A tyrosine on one strand of the target, an ABM domain-containing protein from a Candidatus Bathyarchaeota archaeon, lay right against the CDR3 loop of the starting nanobody. Around it, the site took in helices, other strands and a loop. Every structure and binding outcome here came from computation, with nothing measured.

Target: MFIVVYHYKVPPEKAREYVLLERRAMEICLEHGCLGIELYRDAEDPSHWMEIERFRDEEHYLKVREAVEGDERMKRLYEEFANLIDVERCEAEKRIYLRML

Starting nanobody: QVQLQESGGGLVQPGGSLRLSCAASGDFESIQVVGWYRQAPGHQRELVAVKKRGGGANYTESVKGRFTISRDNARKMVYLQMNSLKPEDTAVYYCNALAPLDGGFSPKYERYWGQGTQVTVSS

Backbone model:
Amino acid sequence: MFIVVYHYKVPPEKAREYVLLERRAMEICLEHGCLGIELYRDAEDPSHWMEIERFRDEEHYLKVREAVEGDERMKRLYEEFANLIDVERCEAEKRIYLRML
Amino acid sequence: QVQLQESGGGLVQPGGSLRLSCAASGDFESIQVVGWYRQAPGHQRELVAVKKRGGGANYTESVKGRFTISRDNARKMVYLQMNSLKPEDTAVYYCNALAPLDGGFSPKYERYWGQGTQVTVSS
């Protein structure tokens, strides 16, 4: 099990619109073989989000990522997502975890 | 990865014009947002102009109508046209870009900065 975890920000007033777009993005990623995606919002800071993406291993992750990047439906969603970001507070942090148990 | 390098700064009289250029190397096509920030001595860096891919441009109030941000994909360039310059526009100007962190499928961005170019508006 190979897990990619992102931390990033979404303006709180855009949360509903973001979740709707993320559902559409999730469906495309699952079609390409992603094992699961979980989306969480920080309990104290409504602008801070955590996303967990699950894959079998690094090779699987890289193949799914390449396929998603090439999907025209995802390219259209990227443009919609760009309208939701706060350009001064939108950097993401990424960390990868390997299953140990 | 993206590297940014500004040019076109200098000394200009009030009411004058300058065009700042920002040359990008690396994966310019992945950049979703381009922008310009500025920092005057003793002040925090502030947003001046921003342009989202597929969207319009936004400007801080003090430069609206005077400054124009543009993006040339063929030349891998970002520009800031600055007209009707005022002494309060004196600052170091920084090119800025947001690009997908590893090409993800949602708004997961990494920010890139240039090294800055000095603009001085003085009589």

Numbering runs sequentially along each chain and follows no antibody scheme. All changes were in the nanobody, and each mutant was compared with the parent, meaning the best design up to that point.

## Mutant 1: positions 109 and 111

The changes were Tyr109→Pro and Arg111→Tyr, both in CDR3. Tyr109 lay against target Ile85 and Cys90 and made a backbone-to-backbone hydrogen bond with Ala92. Arg111 formed a salt bridge with target Glu91 and hydrogen-bonded to the Val87 backbone.

The mutant's predicted affinity for the target decreased sharply, and no reliable binding mode emerged. Proline lacks a backbone NH and tyrosine lacks a positive charge, so either could have broken an anchor.

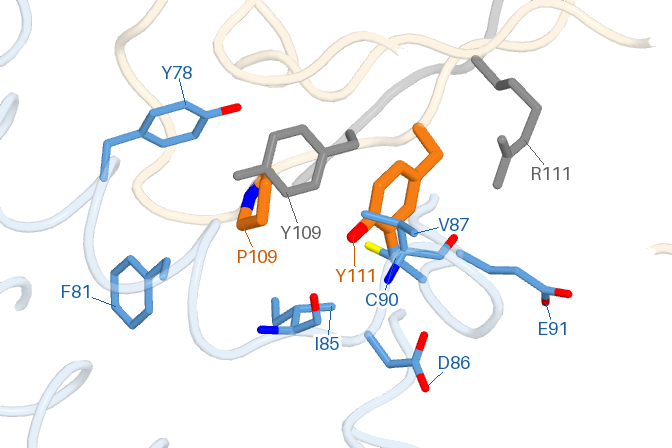
Tyr109→Pro and Arg111→Tyr near target Ile85, Val87, Cys90 and Glu91, with old side chains gray, new ones orange and target residues blue. Only one of the repeated predictions is pictured each time, with dashes for its possible hydrogen bonds; the description keeps to bonds found in a majority of the models.

## Mutant 2: positions 102 and 104

This mutant carried Asp102→Lys and Gly104→Asn. Asp102 formed salt bridges with target Arg65 and Lys94 and hydrogen bonds with Tyr6 and Tyr61. Gly104 only grazed target Glu69 and Tyr78.

The modelled strength of binding shrank. Asn104 reached target Tyr6, but Lys102 kept none of the aspartate's polar bonds. Putting a positive charge beside two positive target residues was the likely problem.

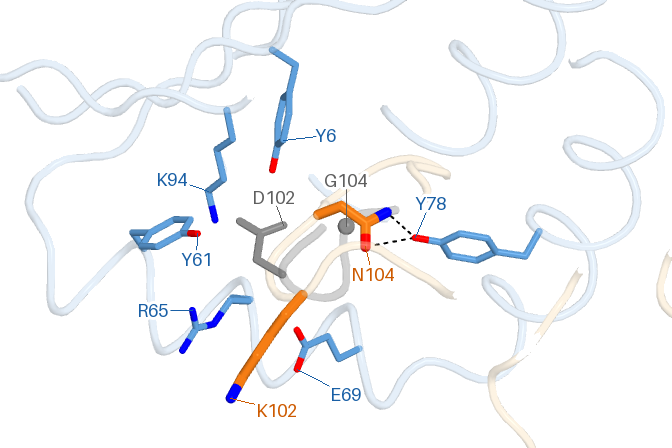
Asp102→Lys and Gly104→Asn with target Tyr6, Tyr61, Arg65 and Lys94.

## Mutant 3: positions 109 and 111

Tyr109→Trp and Arg111→Asn replaced the ring on target Ile85 and Cys90 and the charge paired with target Glu91.

Binding was predicted to deteriorate badly, and the nanobody could not be placed with confidence. Tryptophan may have been too bulky, or asparagine too short and uncharged to stand in for arginine.

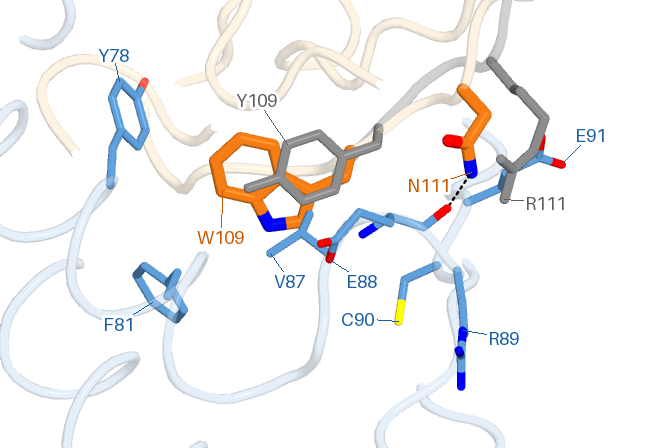
Tyr109→Trp and Arg111→Asn near target Phe81, Val87, Cys90 and Glu91.

## Mutant 4: positions 105 and 109

Here Phe105→Met came with Tyr109→Arg. Phe105 sat in a largely hydrophobic pocket formed by target Cys29, Glu53, Val68 and Met74, while Tyr109 covered target Ile85 and Cys90.

Computed affinity decreased steeply, again without a trustworthy complex. Both rings became flexible chains, one of them charged, which plausibly fitted these greasy surfaces less well.

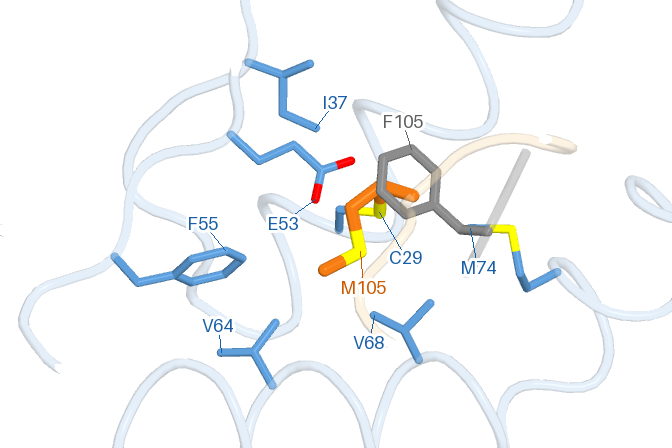
Phe105→Met among target Cys29, Glu53, Val68 and Met74.

## Mutant 5: positions 105 and 106

Phe105→Tyr added a hydroxyl to the ring in the target's Cys29 pocket. Ser106→Gly removed a side chain that rested on target Phe81.

The predicted strength of binding grew. Tyr105 hydrogen-bonded to target Glu22 and Glu51 and packed against Ala25, Cys29, Met74, Tyr78 and Phe81. Gly106 made little contact, while the nanobody's backbone at 102 and 103 gained hydrogen bonds to target Lys94 and Tyr6, respectively. Tyrosine seemed to suit a greasy pocket that also held carboxylates, though glycine may have helped the loop settle. This became the parent.

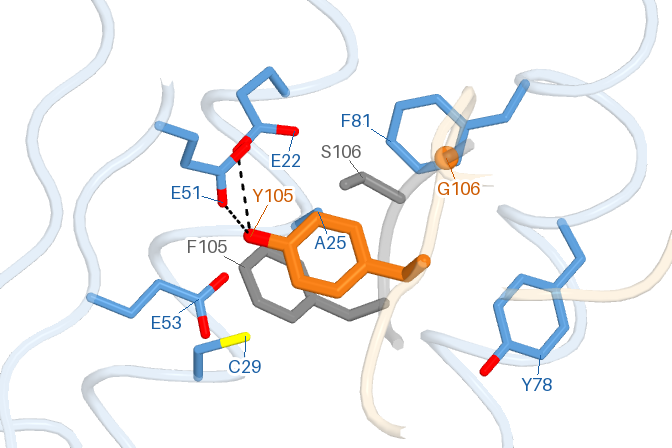
Phe105→Tyr and Ser106→Gly with target Glu22, Cys29, Glu51 and Phe81.

## Mutant 6: positions 33 and 111

Val33→Trp, in CDR1, was paired with Arg111→Lys. Val33 brushed target Ile85 and Val87, and Arg111 held target Glu91 and the Val87 backbone.

Binding was expected to persist about unchanged. Trp33 packed on target Ile85 and Val87 and hydrogen-bonded to the Ala82 backbone, but nanobody Lys52 lost its own bond there. Lys111 bonded to the target Glu88 backbone and touched Glu91 without a salt bridge. Gains and losses may have cancelled, and the parent was kept.

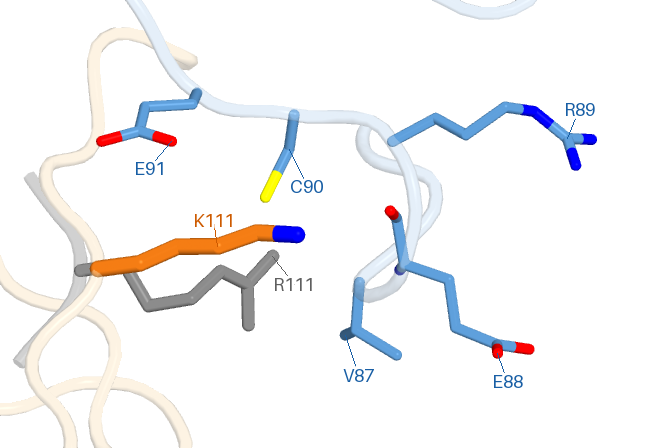
Arg111→Lys beside target Val87, Glu88 and Glu91.

## Mutant 7: positions 98 and 107

Leu98→Tyr and Pro107→Phe introduced two aromatics. Leu98 sat on target Val87 and Cys90, and Pro107 nestled among target Tyr8, Val10, Tyr18 and Phe81.

Modelled affinity decreased greatly. Tyr98 hydrogen-bonded to the target Val87 backbone but left Cys90, and Phe107 traded Phe81 for Pro11. Nanobody Leu47 and Val50 also came off target Glu88 and Val87, suggesting that the added bulk pushed the nanobody's body away.

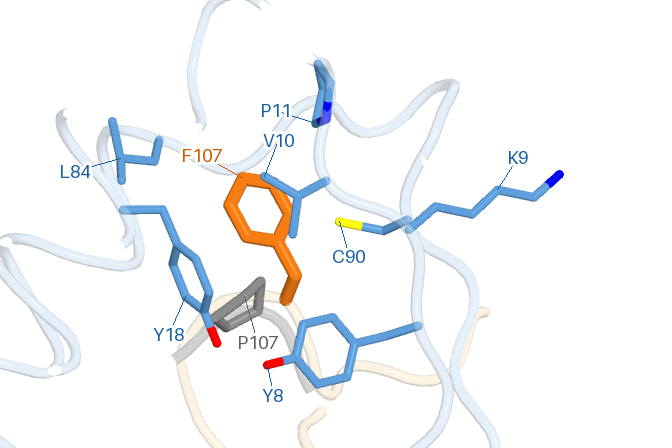
Pro107→Phe near target Tyr8, Val10, Pro11 and Tyr18.

## Mutant 8: positions 101 and 106

The changes were Leu101→Arg and Gly106→Thr. Leu101 packed against target Ala92 and Glu93, while Gly106 skimmed target Tyr78 and Phe81.

The computed strength of binding shrank considerably. Arg101 lay against target Lys94, a like charge, and Thr106 met Phe81. The backbone bonds from nanobody 102 and 103 disappeared. Either charge repulsion or a stiffer, branched residue at 106 could have unseated the loop.

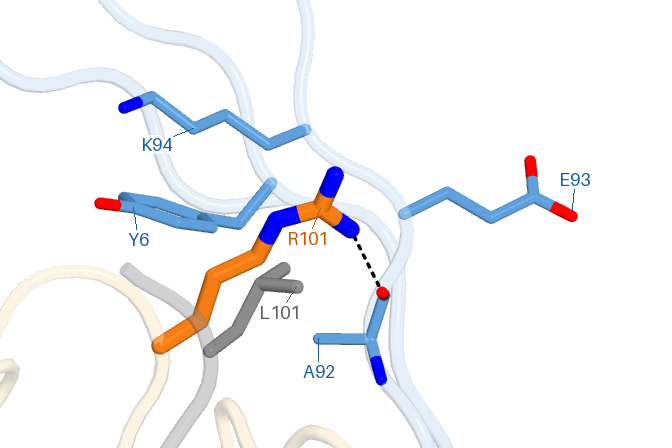
Leu101→Arg with target Tyr6, Ala92, Glu93 and Lys94.

## Mutant 9: positions 104 and 108

This one combined Gly104→Leu with Lys108→Leu. Gly104 lightly touched target Tyr6 and Tyr78. Lys108 ran past target Tyr6 and Tyr8 to a salt bridge with Glu51.

Binding was predicted to deteriorate severely, leaving no dependable pose. Leucine at 108 could not balance the glutamate's charge, and leucine at 104 may have crowded the loop.

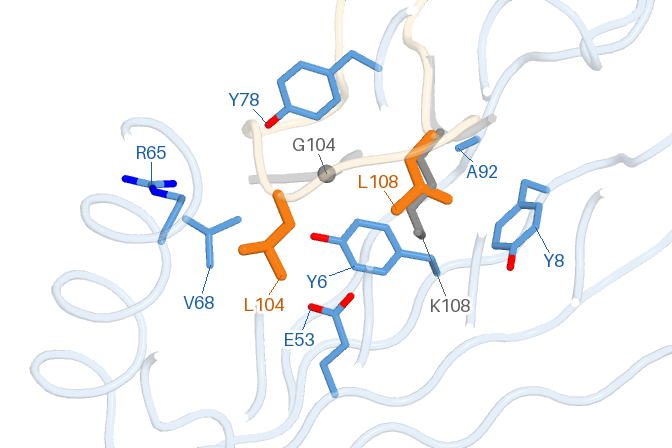
Lys108→Leu and Gly104→Leu near target Tyr6, Tyr8, Glu53 and Tyr78.

## Mutant 10: positions 105 and 106

Tyr105→Phe removed the hydroxyl bonded to target Glu22 and Glu51. Gly106→Tyr put a ring where there had been only glancing contact with target Tyr78 and Phe81.

Predicted affinity decreased markedly. Phe105 was left just brushing target Met74 and Tyr78, while Tyr106 packed on Met74 and made a backbone hydrogen bond to Tyr78. Phenylalanine had occupied the pocket in the starting design, so the large neighbour probably helped dislodge it.

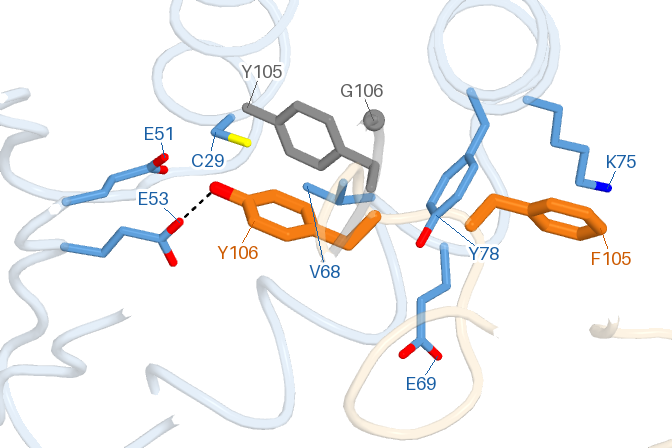
Tyr105→Phe and Gly106→Tyr near target Cys29, Glu51 and Tyr78, with the old binder laid onto the new pose.

## Mutant 11: positions 104 and 107

Gly104→Ser came with Pro107→Gly. Gly104 had little contact with target Tyr6 and Tyr78, whereas Pro107 packed among target Tyr8, Val10, Tyr18 and Phe81.

The modelled strength of binding grew. Ser104 packed on target Tyr6 and made a backbone hydrogen bond to Tyr78. Gly107 touched its surroundings only faintly, so contacts alone did not explain any benefit there, though extra backbone freedom might. Both changes passed into the new parent.

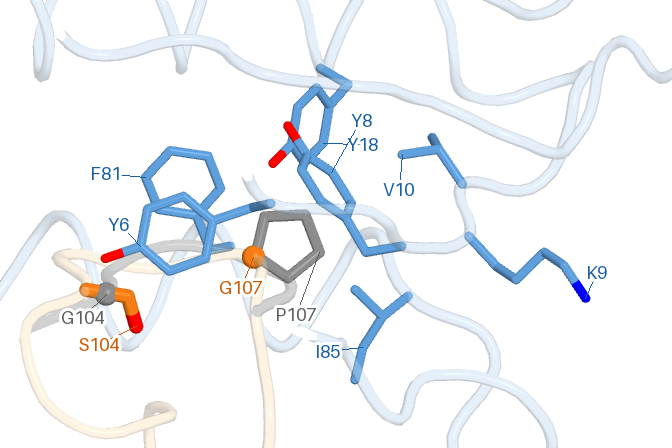
Pro107→Gly and Gly104→Ser with target Tyr6, Tyr8, Tyr18 and Phe81.

## Mutant 12: positions 104 and 109

Next came Ser104→Pro and Tyr109→Phe. Ser104 contacted target Tyr6 and Tyr78. In this parent, Tyr109 hydrogen-bonded to the target Ala82 backbone as well as contacting Ile85, Cys90 and Ala92.

Binding was expected to deteriorate. Pro104 shifted to target Glu53, Phe55 and Tyr61. Phe109 kept the Ala92 backbone bond and packed on target Phe81, Ala82 and Ile85, but lost Cys90 and the Ala82 hydrogen bond. The missing hydroxyl, the proline's rigidity or both could have been responsible.

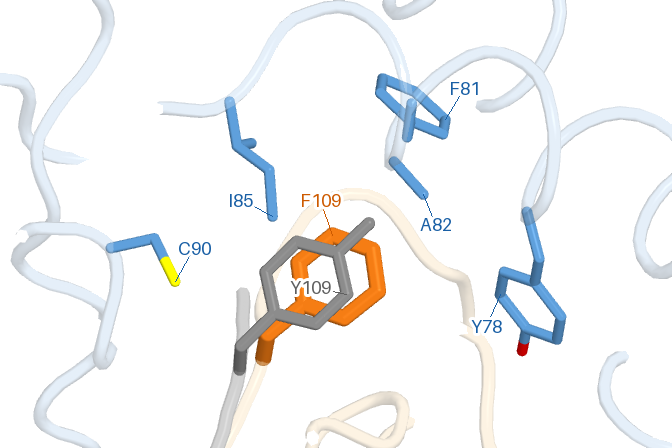
Tyr109→Phe beside target Phe81, Ala82, Ile85 and Cys90.

## Mutant 13: positions 98 and 107

Leu98→Gly removed the side chain covering target Val87 and Cys90. Gly107→Leu added one where glycine had grazed target Tyr8, Tyr18, Phe81 and Ile85.

Computed affinity decreased drastically, and no convincing complex formed. The pair may have opened a gap at 98, overfilled the space at 107, or done both.

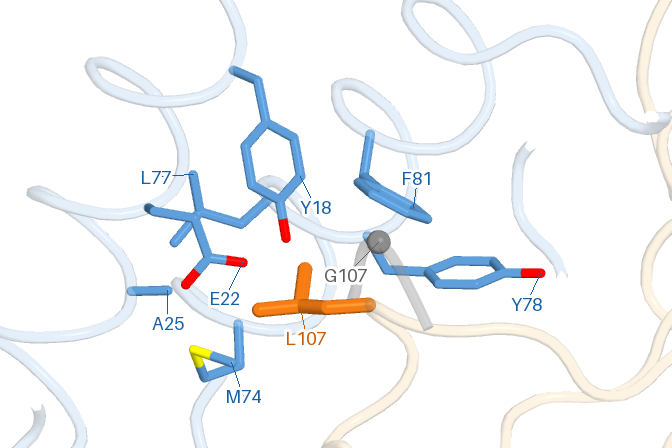
Gly107→Leu near target Tyr18, Glu22, Tyr78 and Phe81.

## Mutant 14: positions 52 and 110

Lys52→Arg, in CDR2, was combined with Glu110→Thr. Lys52 touched target Ala82 and hydrogen-bonded to its backbone. Glu110 had no lasting target contact.

The predicted strength of binding grew. Arg52 bonded to the backbones of target Ala82 and Ile85 and packed on Asn83, and nanobody Lys108 gained a salt bridge with target Glu22. Arginine's broad head can serve several carbonyls at once, a plausible advantage here. Thr110 made no steady contact either, but removing a negative charge near an acidic target may have helped. This became the parent.

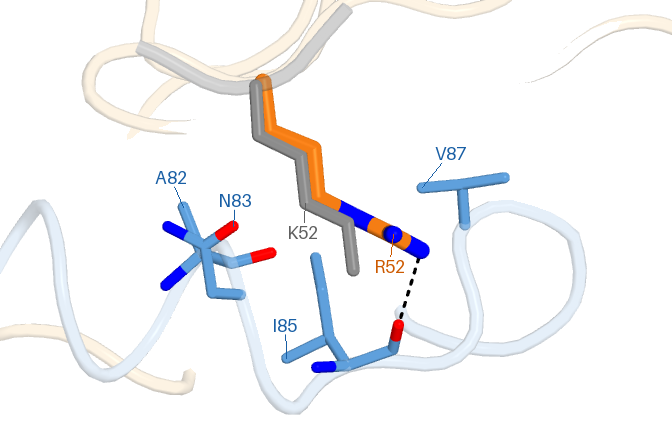
Lys52→Arg with target Ala82, Asn83 and Ile85.

## Mutant 15: positions 102 and 111

Asp102→Ala and Arg111→Gly removed two charges. Asp102 paired with target Arg65 and Lys94, and Arg111 with target Glu91.

Binding was predicted to deteriorate. Ala102 kept the backbone bond to target Lys94, but the salt bridges at both positions were gone, as was the bond from 111 to target Val87. New backbone bonds from nanobody 103 and 104 apparently did not compensate.

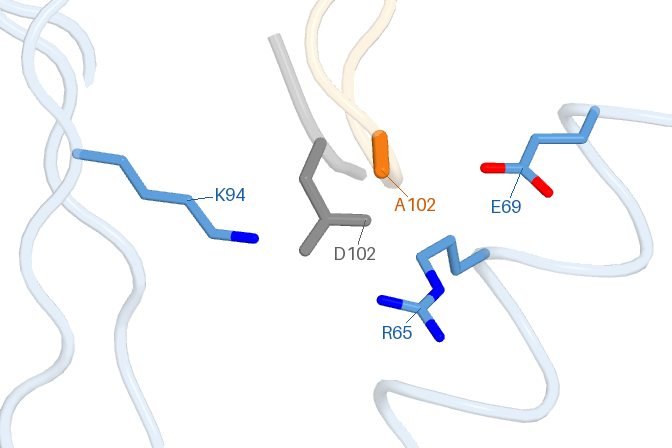
Asp102→Ala near target Arg65, Glu69 and Lys94.

## Mutant 16: positions 55 and 98

The changes were Gly55→Ala, in CDR2, and Leu98→Val. Gly55 just reached target Asn83, and Leu98 covered target Val87 and Cys90.

Modelled affinity decreased heavily. Ala55 made no steady contact, and Val98 traded target Cys90 for Glu88. Nanobody Arg52 lost its hold on target Ala82 and Asn83, and Arg53 left Glu79. Alanine may have distorted the glycine-rich CDR2 turn, or the shorter valine may have shifted the docking.

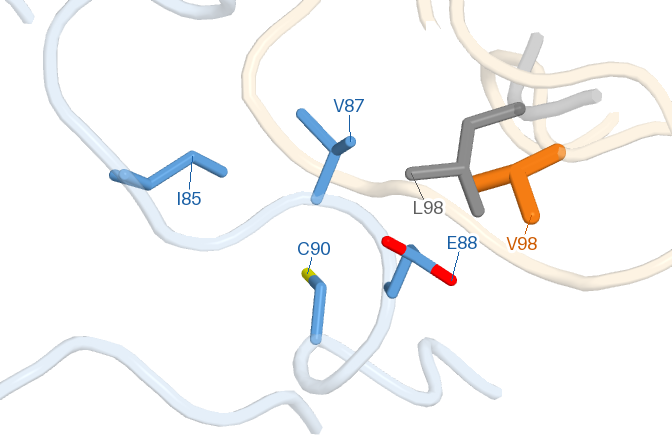
Leu98→Val with target Ile85, Val87, Glu88 and Cys90.

## What the target wants

The best design was mutant 14, carrying Lys52→Arg, Gly104→Ser, Phe105→Tyr, Ser106→Gly, Pro107→Gly and Glu110→Thr. It was predicted to bind far better than the start, with a confidently modelled interface.

Final nanobody: QVQLQESGGGLVQPGGSLRLSCAASGDFESIQVVGWYRQAPGHQRELVAVKRRGGGANYTESVKGRFTISRDNARKMVYLQMNSLKPEDTAVYYCNALAPLDGSYGGKYTRYWGQGTQVTVSS

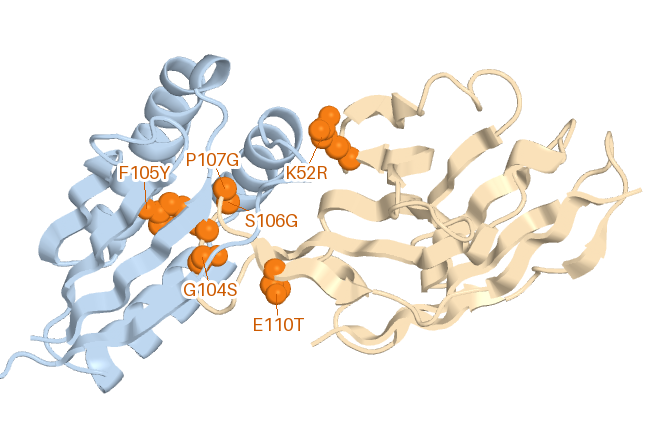
The final complex, with the target pale blue, the binder pale orange and side chains that differ from the start as orange spheres.

Changes always came in pairs, so these preferences are inferences. The predictions favored a CDR3 that set Tyr105 into the target's Cys29 pocket, hydrogen-bonded to Glu22 and Glu51, with nanobody Lys108 pairing with the same glutamates. Small residues suited the turn around it: serine at 104 and glycine at 106 and 107.

Along the target's Ala82 to Lys94 stretch, they favored leucine at nanobody 98 and 101, tyrosine at 109 and arginine at 52. They also favored matched charges, with aspartate at 102 facing target Arg65 and Lys94, and arginine, or possibly lysine, at 111 facing target Glu91.

The predictions argued against bulk at 104, 106 or 107, positive charge at 101 or 102, and stripping the charge from 102, 108 or 111. Every mutant that replaced Leu98 or Tyr109 was also predicted to bind worse.